# Shaping a nanobody against a HicA toxin

Our target was a HicA family toxin from a type II toxin-antitoxin system of Streptomyces.

Target sequence: MKRRDLMKRLKQIAAEKEVDFTGPEGSGRGRHETYKIGAVKVHVPRHSEIAEGTAESIIRTAVSTPSSRAKKGRTE

The site comprised the toxin's helical residues Lys8, Lys11, Gln12, Ala15, Glu16 and Arg69, along with a loop formed by Glu18, Val19, Asp20, Phe21 and Thr22.

We began with this nanobody: QVQLQESGGGLVQPGGSLRLSCAASGFTINDYYMYWVRQAPEKGLEWVSTIYDKDDDIYYKDSVKGRFTVSRDNAKNTLYLQMNSLKPEDAAQYYCAKGNKYTFGFGREFDSRGQGTQVTVSS

Backbone model:
Amino acid sequence: MKRRDLMKRLKQIAAEKEVDFTGPEGSGRGRHETYKIGAVKVHVPRHSEIAEGTAESIIRTAVSTPSSRAKKGRTE
Amino acid sequence: QVQLQESGGGLVQPGGSLRLSCAASGFTINDYYMYWVRQAPEKGLEWVSTIYDKDDDIYYKDSVKGRFTVSRDNAKNTLYLQMNSLKPEDAAQYYCAKGNKYTFGFGREFDSRGQGTQVTVSS
């Protein structure tokens, strides 16, 4: 999956849940950047092509984010 | 001074189409997240669509996907919302809103919005 397509998917998830999408955060020099979807952190690889299993795992984490209306808790 | 002015609303029958415009001044729409939001009577503000210039970062609320299309004309500094296959539940005051450059936000993160334009859908 292209990194830009994963990022677009993550932003769509945030919009539907009516929470902010923020980042990158931290001073990391590693192979990934940390973003937040509401209060939930996701760690996105820097390279332009992301393995499908990795992308699916990141998406599952993002989907677990409580919507702003429901306030259901999965926290980082 | 940042200003946004919506136009193009009106009365249409179910299944009809409207094209909304949002003329912006005081900033370049291409540099910011821009939003369409709507508000029905006695309801809260509802997100409809987001566009960010440089990457075709275009997002729609699921209930309007395939019916609504957001676009922009950078030469006119104007944002558009083409609304097709309109339904009674689409009736609302529609606003365009200016976000910031860095946060994909909702609600309280809007720097500015216009006065809105009314869309009415009735038989």

Residues are numbered sequentially along each chain, not by an antibody scheme. All structures and outcomes came from computational prediction, and none was measured. Each mutant was compared with the parent sequence, meaning the best design up to that point. The starting nanobody could not be placed reliably on the toxin.

## 1. Phe106Tyr

Phe106Tyr added a hydroxyl to a CDR3 ring whose contacts were unknown. Predicted binding stayed about the same, and the change was not kept. The tyrosine lay against the toxin's Glu18, a contact that apparently brought little benefit.

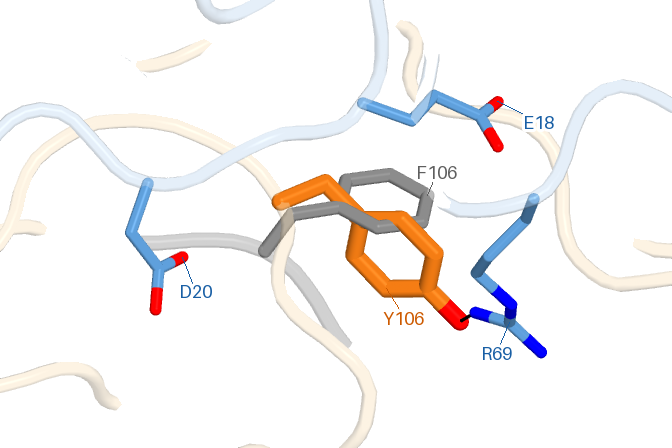
Phe106Tyr, with the old side chain in gray, the new one in orange, and target residues Glu18, Asp20 and Arg69 in blue. Throughout, dashed lines are the polar contacts of just the one model drawn; the text follows the consensus of the predictions, so the two can differ.

## 2. Tyr33Ser

In CDR1, Tyr33Ser replaced an aromatic residue, as yet without a defined partner, with a small polar one. This mutant was predicted to bind more weakly. Its placement was also uncertain, so no contact could explain the loss.

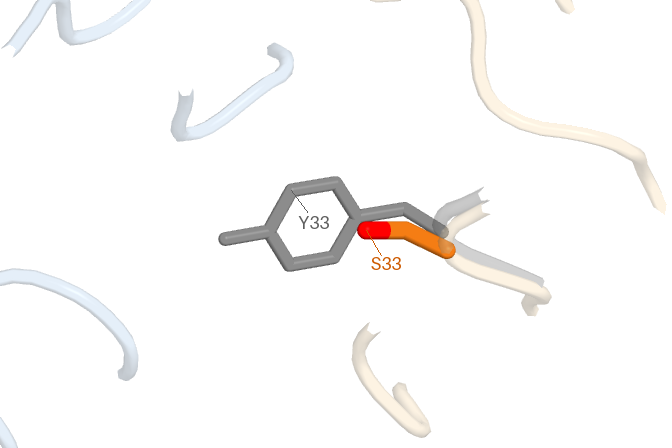
Tyr33Ser, with the old binder laid onto the new pose and no target residue near enough to draw.

## 3. Tyr59Ala + Arg108Asp

Tyr59Ala + Arg108Asp removed a CDR2 ring and reversed a CDR3 charge, at positions with no established contacts. The modelled interface deteriorated. No trustworthy pose emerged, and we could not assign the loss to either change.

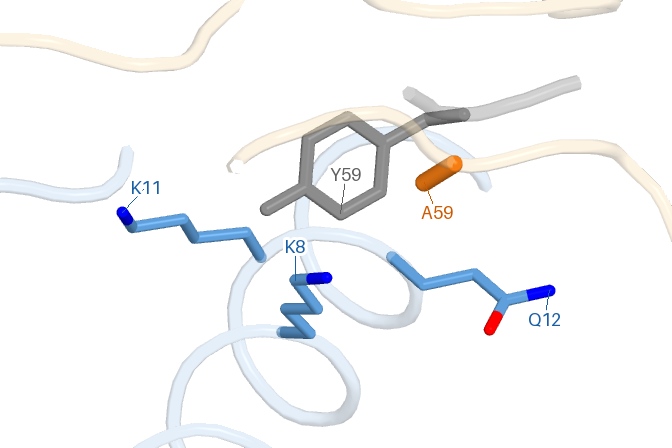
Tyr59Ala, shown with target residues Lys8, Lys11 and Gln12.

## 4. Phe104Tyr + Glu109Thr

Phe104Tyr + Glu109Thr gave one CDR3 residue a hydroxyl and took a negative charge from another, neither having a known partner. Together they were predicted to be harmless, though no improvement. The binding geometry remained unresolved, and the parent sequence stood.

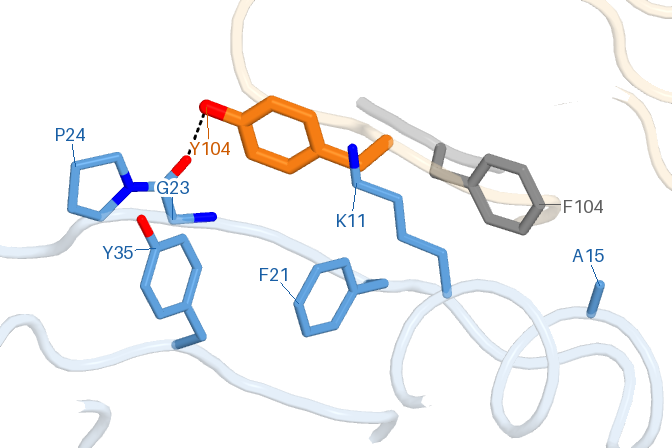
Phe104Tyr among target residues including Lys11, Ala15 and Phe21.

## 5. Phe106Arg

Phe106Arg put a long, positive side chain in place of the CDR3 phenylalanine, whose contacts were still undefined. The change was predicted to be tolerated, without gain. It did not settle the nanobody's placement and was left behind.

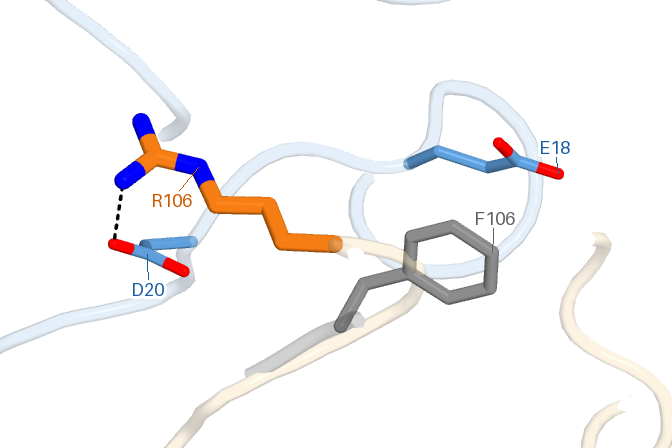
Phe106Arg beside target residues Glu18 and Asp20.

## 6. Tyr59Asp

Tyr59Asp exchanged a CDR2 ring with no assigned partner for a short acid. The prediction was weaker binding. With neither version docked convincingly, the structural reason stayed open.

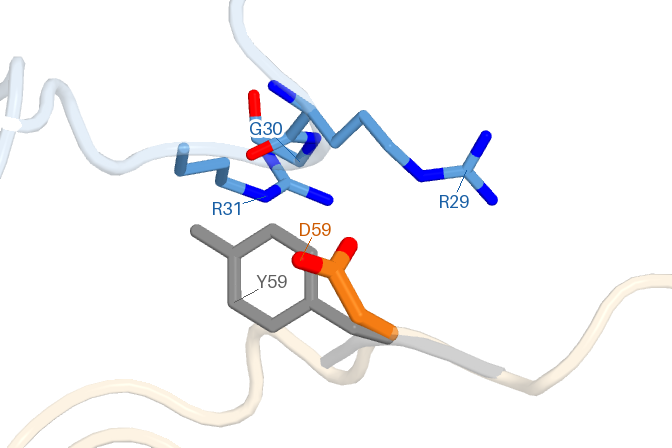
Tyr59Asp, with the old binder laid onto the new pose and target residues Arg29, Gly30 and Arg31 drawn.

## 7. Asp57Glu

Asp57Glu lengthened a CDR2 acid by one methylene group; what the aspartate touched was unknown. The modelled interface improved greatly, and this mutant became the parent sequence. It had a defined pose, in which Glu57 formed a salt bridge with the toxin's Lys11. Since the charge was unchanged, the likely explanation was reach: the longer side chain could bring its carboxylate to the lysine.

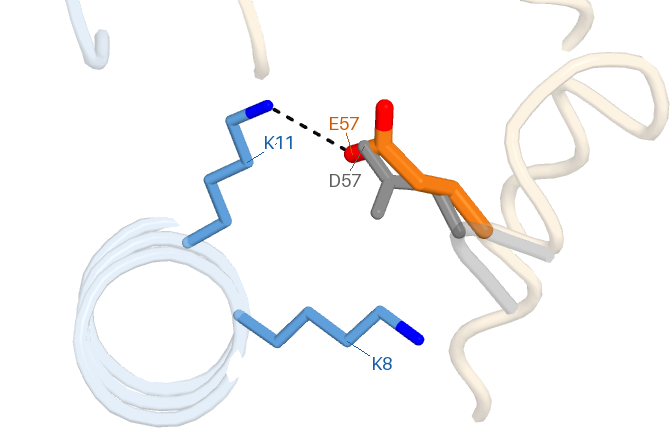
Asp57Glu with target residues Lys8 and Lys11.

## 8. Tyr33Glu + Thr103Met

Next came Tyr33Glu + Thr103Met. Tyr33 had hydrogen-bonded to the toxin's Lys11, while Thr103 in CDR3 had rested against the toxin's Asp20 and Thr22. The pair was predicted to be harmful.

Glu33 formed a salt bridge with Lys11, Met103 retained only the Thr22 contact, and the pose shifted. The binder's Tyr52 gained hydrogen bonds to the target's Gln12 and Lys8 backbone. However, binder residues Glu57, Tyr59 and Asp55 lost their respective interactions with target residues Lys11, Lys8 and Arg4. The new acid may have competed with Glu57 for the lysine, although neither change was tested alone.

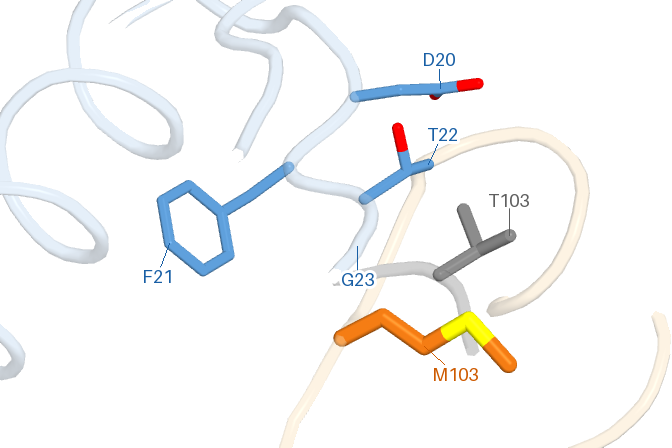
Thr103Met alongside target residues Asp20, Phe21, Thr22 and Gly23.

## 9. Asp55Ile

Asp55Ile placed a branched hydrophobic residue at a CDR2 position whose backbone had hydrogen-bonded to the toxin's Arg4. The mutant was expected to bind more weakly. Ile55 made no lasting contact with the target, so the lost bond or an exposed nonpolar group may have been the cost.

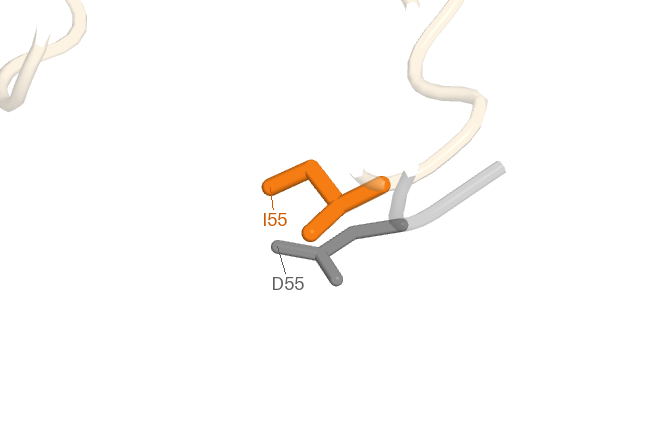
Asp55Ile, with no target residue close enough to show.

## 10. Phe104Asp

Phe104Asp replaced a CDR3 residue that lay against the toxin's Lys11 and Phe21 and shared a main-chain hydrogen bond with the latter. This was predicted to be severely damaging, and the nanobody no longer had a reliable placement. A short, charged side chain probably could not replace a ring covering the phenylalanine and the hydrocarbon stem of the lysine.

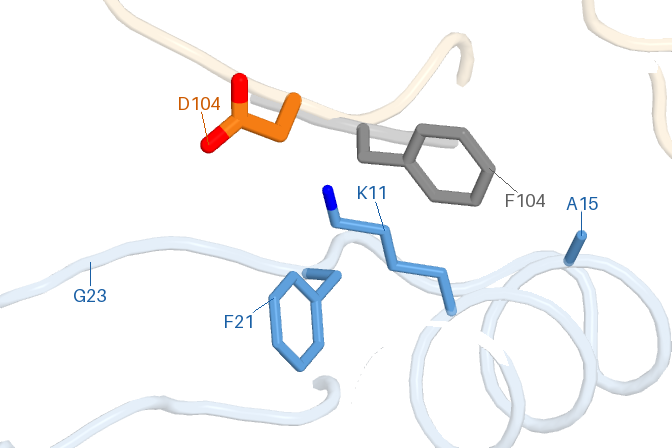
Phe104Asp laid onto the earlier design's pose, with target residues Lys11, Ala15, Phe21 and Gly23.

## 11. Gly105Ile

Gly105Ile added bulk in CDR3, where glycine had only grazed the toxin's Val19 and Asp20. The modelled interface was about as good as before, and the glycine stayed. Ile105 leaned on Asp20 while the binder's Thr103 lost its contact there, so one interaction may simply have replaced another.

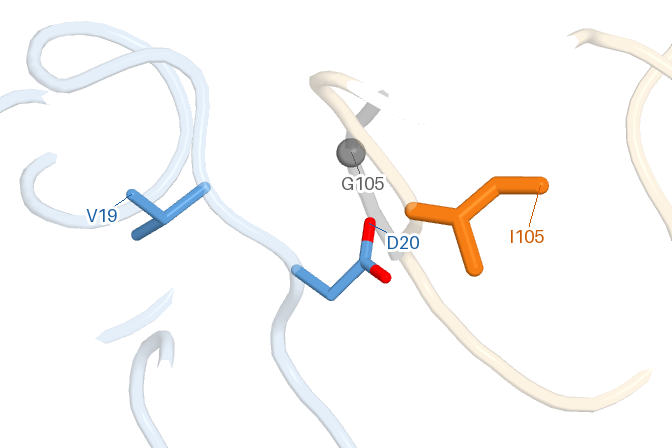
Gly105Ile next to target residues Val19 and Asp20.

## 12. Thr103Arg

Thr103Arg introduced a positive charge where threonine had touched the toxin's Asp20 and Thr22. The mutant was predicted to bind more tightly and became the parent sequence, now carrying Glu57 and Arg103. The arginine formed a salt bridge with Asp20, and the backbone of the binder's Leu45 gained a hydrogen bond to the target's Arg69. Matching the charge of the acidic loop plausibly accounted for the gain.

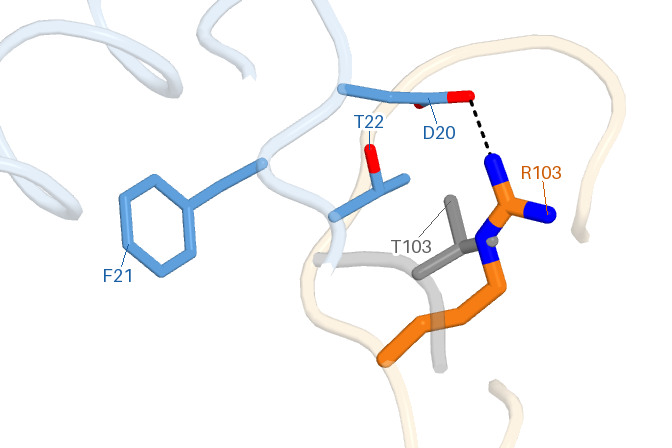
Thr103Arg with target residues Asp20, Phe21 and Thr22.

## 13. Asp55Tyr

Asp55Tyr installed a large ring where the aspartate now just brushed the toxin's Arg4 and Lys8. Predicted binding weakened. Tyr55 found no steady partner, although the binder's Phe106 picked up a contact with the target's Val19. As with isoleucine, removing a negative charge near basic target residues may have mattered even without a salt bridge.

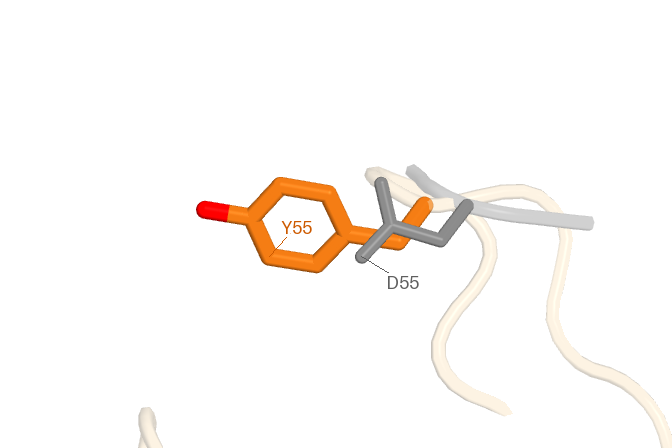
Asp55Tyr, with no target residue within drawing distance.

## 14. Tyr59Asn

Tyr59Asn put a small amide in place of a ring that lay across Lys8, Lys11 and Gln12 of the toxin's helix. The modelled interface deteriorated sharply, leaving no dependable pose. Those long target side chains probably offered a surface that a broad ring could cover and asparagine could not.

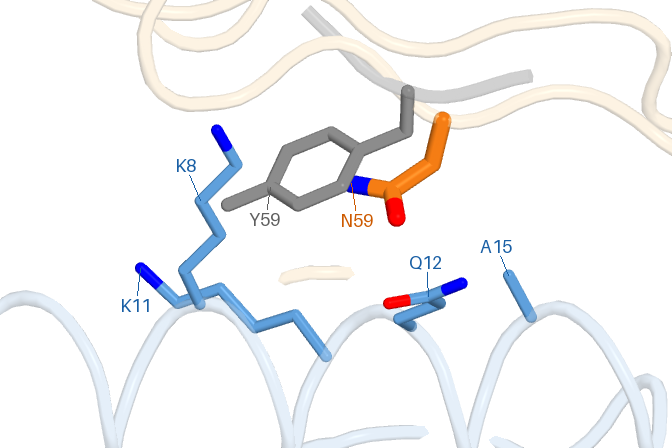
Tyr59Asn with target residues Lys8, Lys11, Gln12 and Ala15.

## 15. Phe106Met + Glu109Gly

Phe106Met + Glu109Gly altered two CDR3 positions. Phe106 had rested on the toxin's Glu18 and hydrogen-bonded through its backbone to the toxin's Asp20, whereas Glu109 had no persistent target contact. The combination was predicted to be advantageous, and both changes joined the parent sequence.

Met106 kept the same interactions and Gly109 made no steady ones, so the contacts did not explain the gain. A more adaptable loop or less negative charge near an acidic surface might have helped, but neither change could be credited alone.

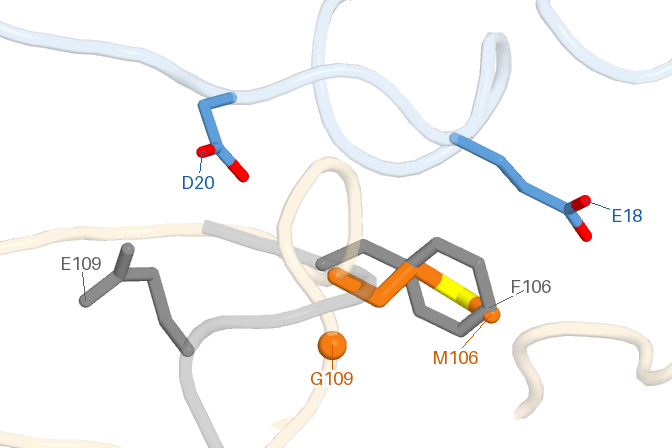
Phe106Met + Glu109Gly, with target residues Glu18 and Asp20.

## 16. Gly105Ser

Gly105Ser gave a small polar side chain to the glycine that skimmed the toxin's Val19 and Asp20. This mutant was predicted to bind far more weakly.

Ser105 made only glancing contact with Asp20. The backbones of the binder's Trp47 and Gly107 lost their hydrogen bonds to the target's Glu18 and Asp20, respectively, and the binder's Lys61 switched its salt bridge from the target's Glu16 to Glu18. New contacts from binder Glu57 to target Lys8 and binder Met106 to target Ala15 did not compensate. Bulk alone seemed an unlikely cause, because isoleucine had been tolerated in an earlier parent sequence. Perhaps the hydroxyl disturbed the loop, or the altered CDR3 now depended more on glycine.

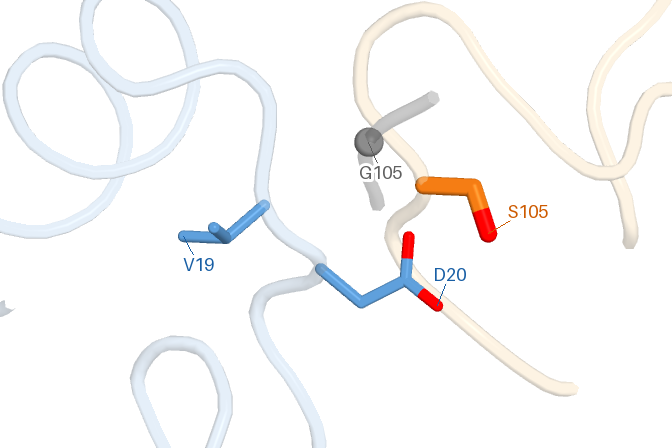
Gly105Ser beside target residues Val19 and Asp20.

## 17. Tyr59Asp

Tyr59Asp came up again, this time with the tyrosine seated against the toxin's Lys8, Lys11 and Gln12. The change was predicted to be very harmful, and the pose became uncertain. An acid might seem suited to two lysines, but as with asparagine, the result suggested that this position depended on the ring's broad surface.

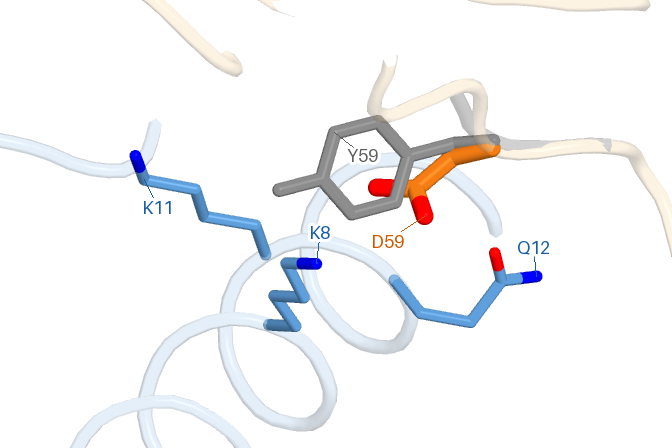
Tyr59Asp laid onto the earlier design's pose, with target residues Lys8, Lys11 and Gln12.

## 18. Asp55Glu

Asp55Glu lengthened a CDR2 acid that by now had no stable target contact. The predicted effect was neutral, so the aspartate remained. Glu55 found no steady partner either. Set beside the isoleucine and tyrosine results, this fitted a preference for negative charge, perhaps acting at a distance.

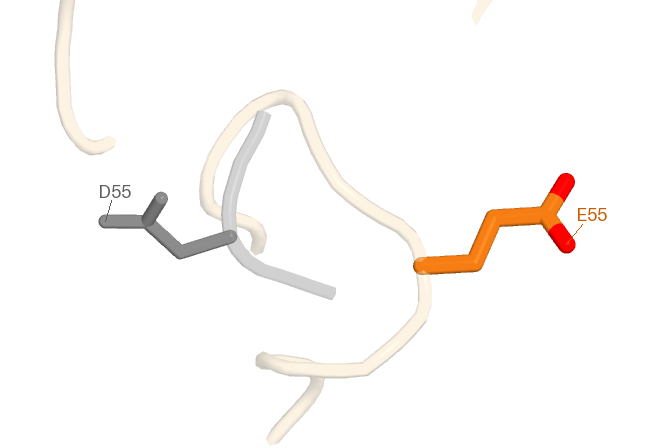
Asp55Glu, with the old binder laid onto the new pose and no target residue near enough to appear.

## The final design and what the target wants

The best design was the mutant from trial 15, carrying Asp57Glu + Thr103Arg + Phe106Met + Glu109Gly. It was predicted to bind far more tightly than the starting nanobody, with moderate confidence in its modelled interface.

Final sequence: QVQLQESGGGLVQPGGSLRLSCAASGFTINDYYMYWVRQAPEKGLEWVSTIYDKDDEIYYKDSVKGRFTVSRDNAKNTLYLQMNSLKPEDAAQYYCAKGNKYRFGMGRGFDSRGQGTQVTVSS

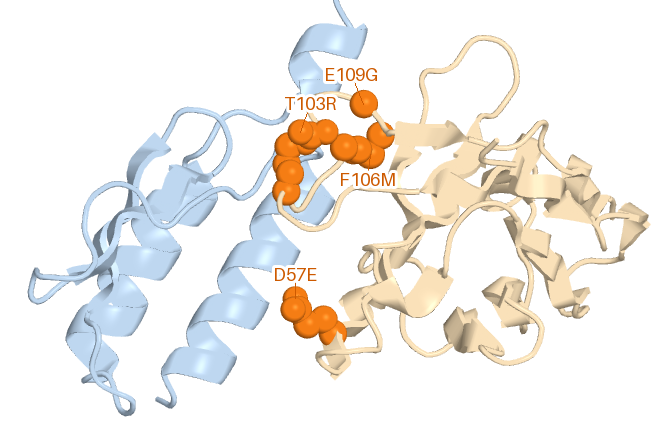
The whole final complex, with the target pale blue, the binder pale orange and the side chains that differ from the start as orange spheres.

Along the toxin's helix, the predictions favored aromatic cover and an acid with enough reach. The binder's Tyr59 lay over target Lys8, Lys11 and Gln12, while its Glu57 and Tyr33 engaged Lys11 through a salt bridge and a hydrogen bond.

At the toxin's loop, they favored a positive charge and a ring. The binder's Arg103 paired with target Asp20, and its Phe104 covered target Phe21 together with Lys11 and Ala15. The backbone of binder Phe104 bonded to Phe21, and those of binder Met106 and Gly107 to Asp20. Met106, resting on target Glu18, was favored together with Gly109, but was never tested separately.

The framework also took part, though it was never varied. Binder Trp47 lay against target Ala15, Glu16 and Glu18, binder Tyr60 made a backbone hydrogen bond to target Gln12, and binder Lys61 paired with Glu16. The binder's Asp62 also contacted Glu16, despite their like charges.

The predictions argued against small polar residues at binder positions 33, 59 and 104, bulky uncharged residues at 55, and serine at 105. They also cautioned, less clearly, against a second acid competing for the toxin's Lys11.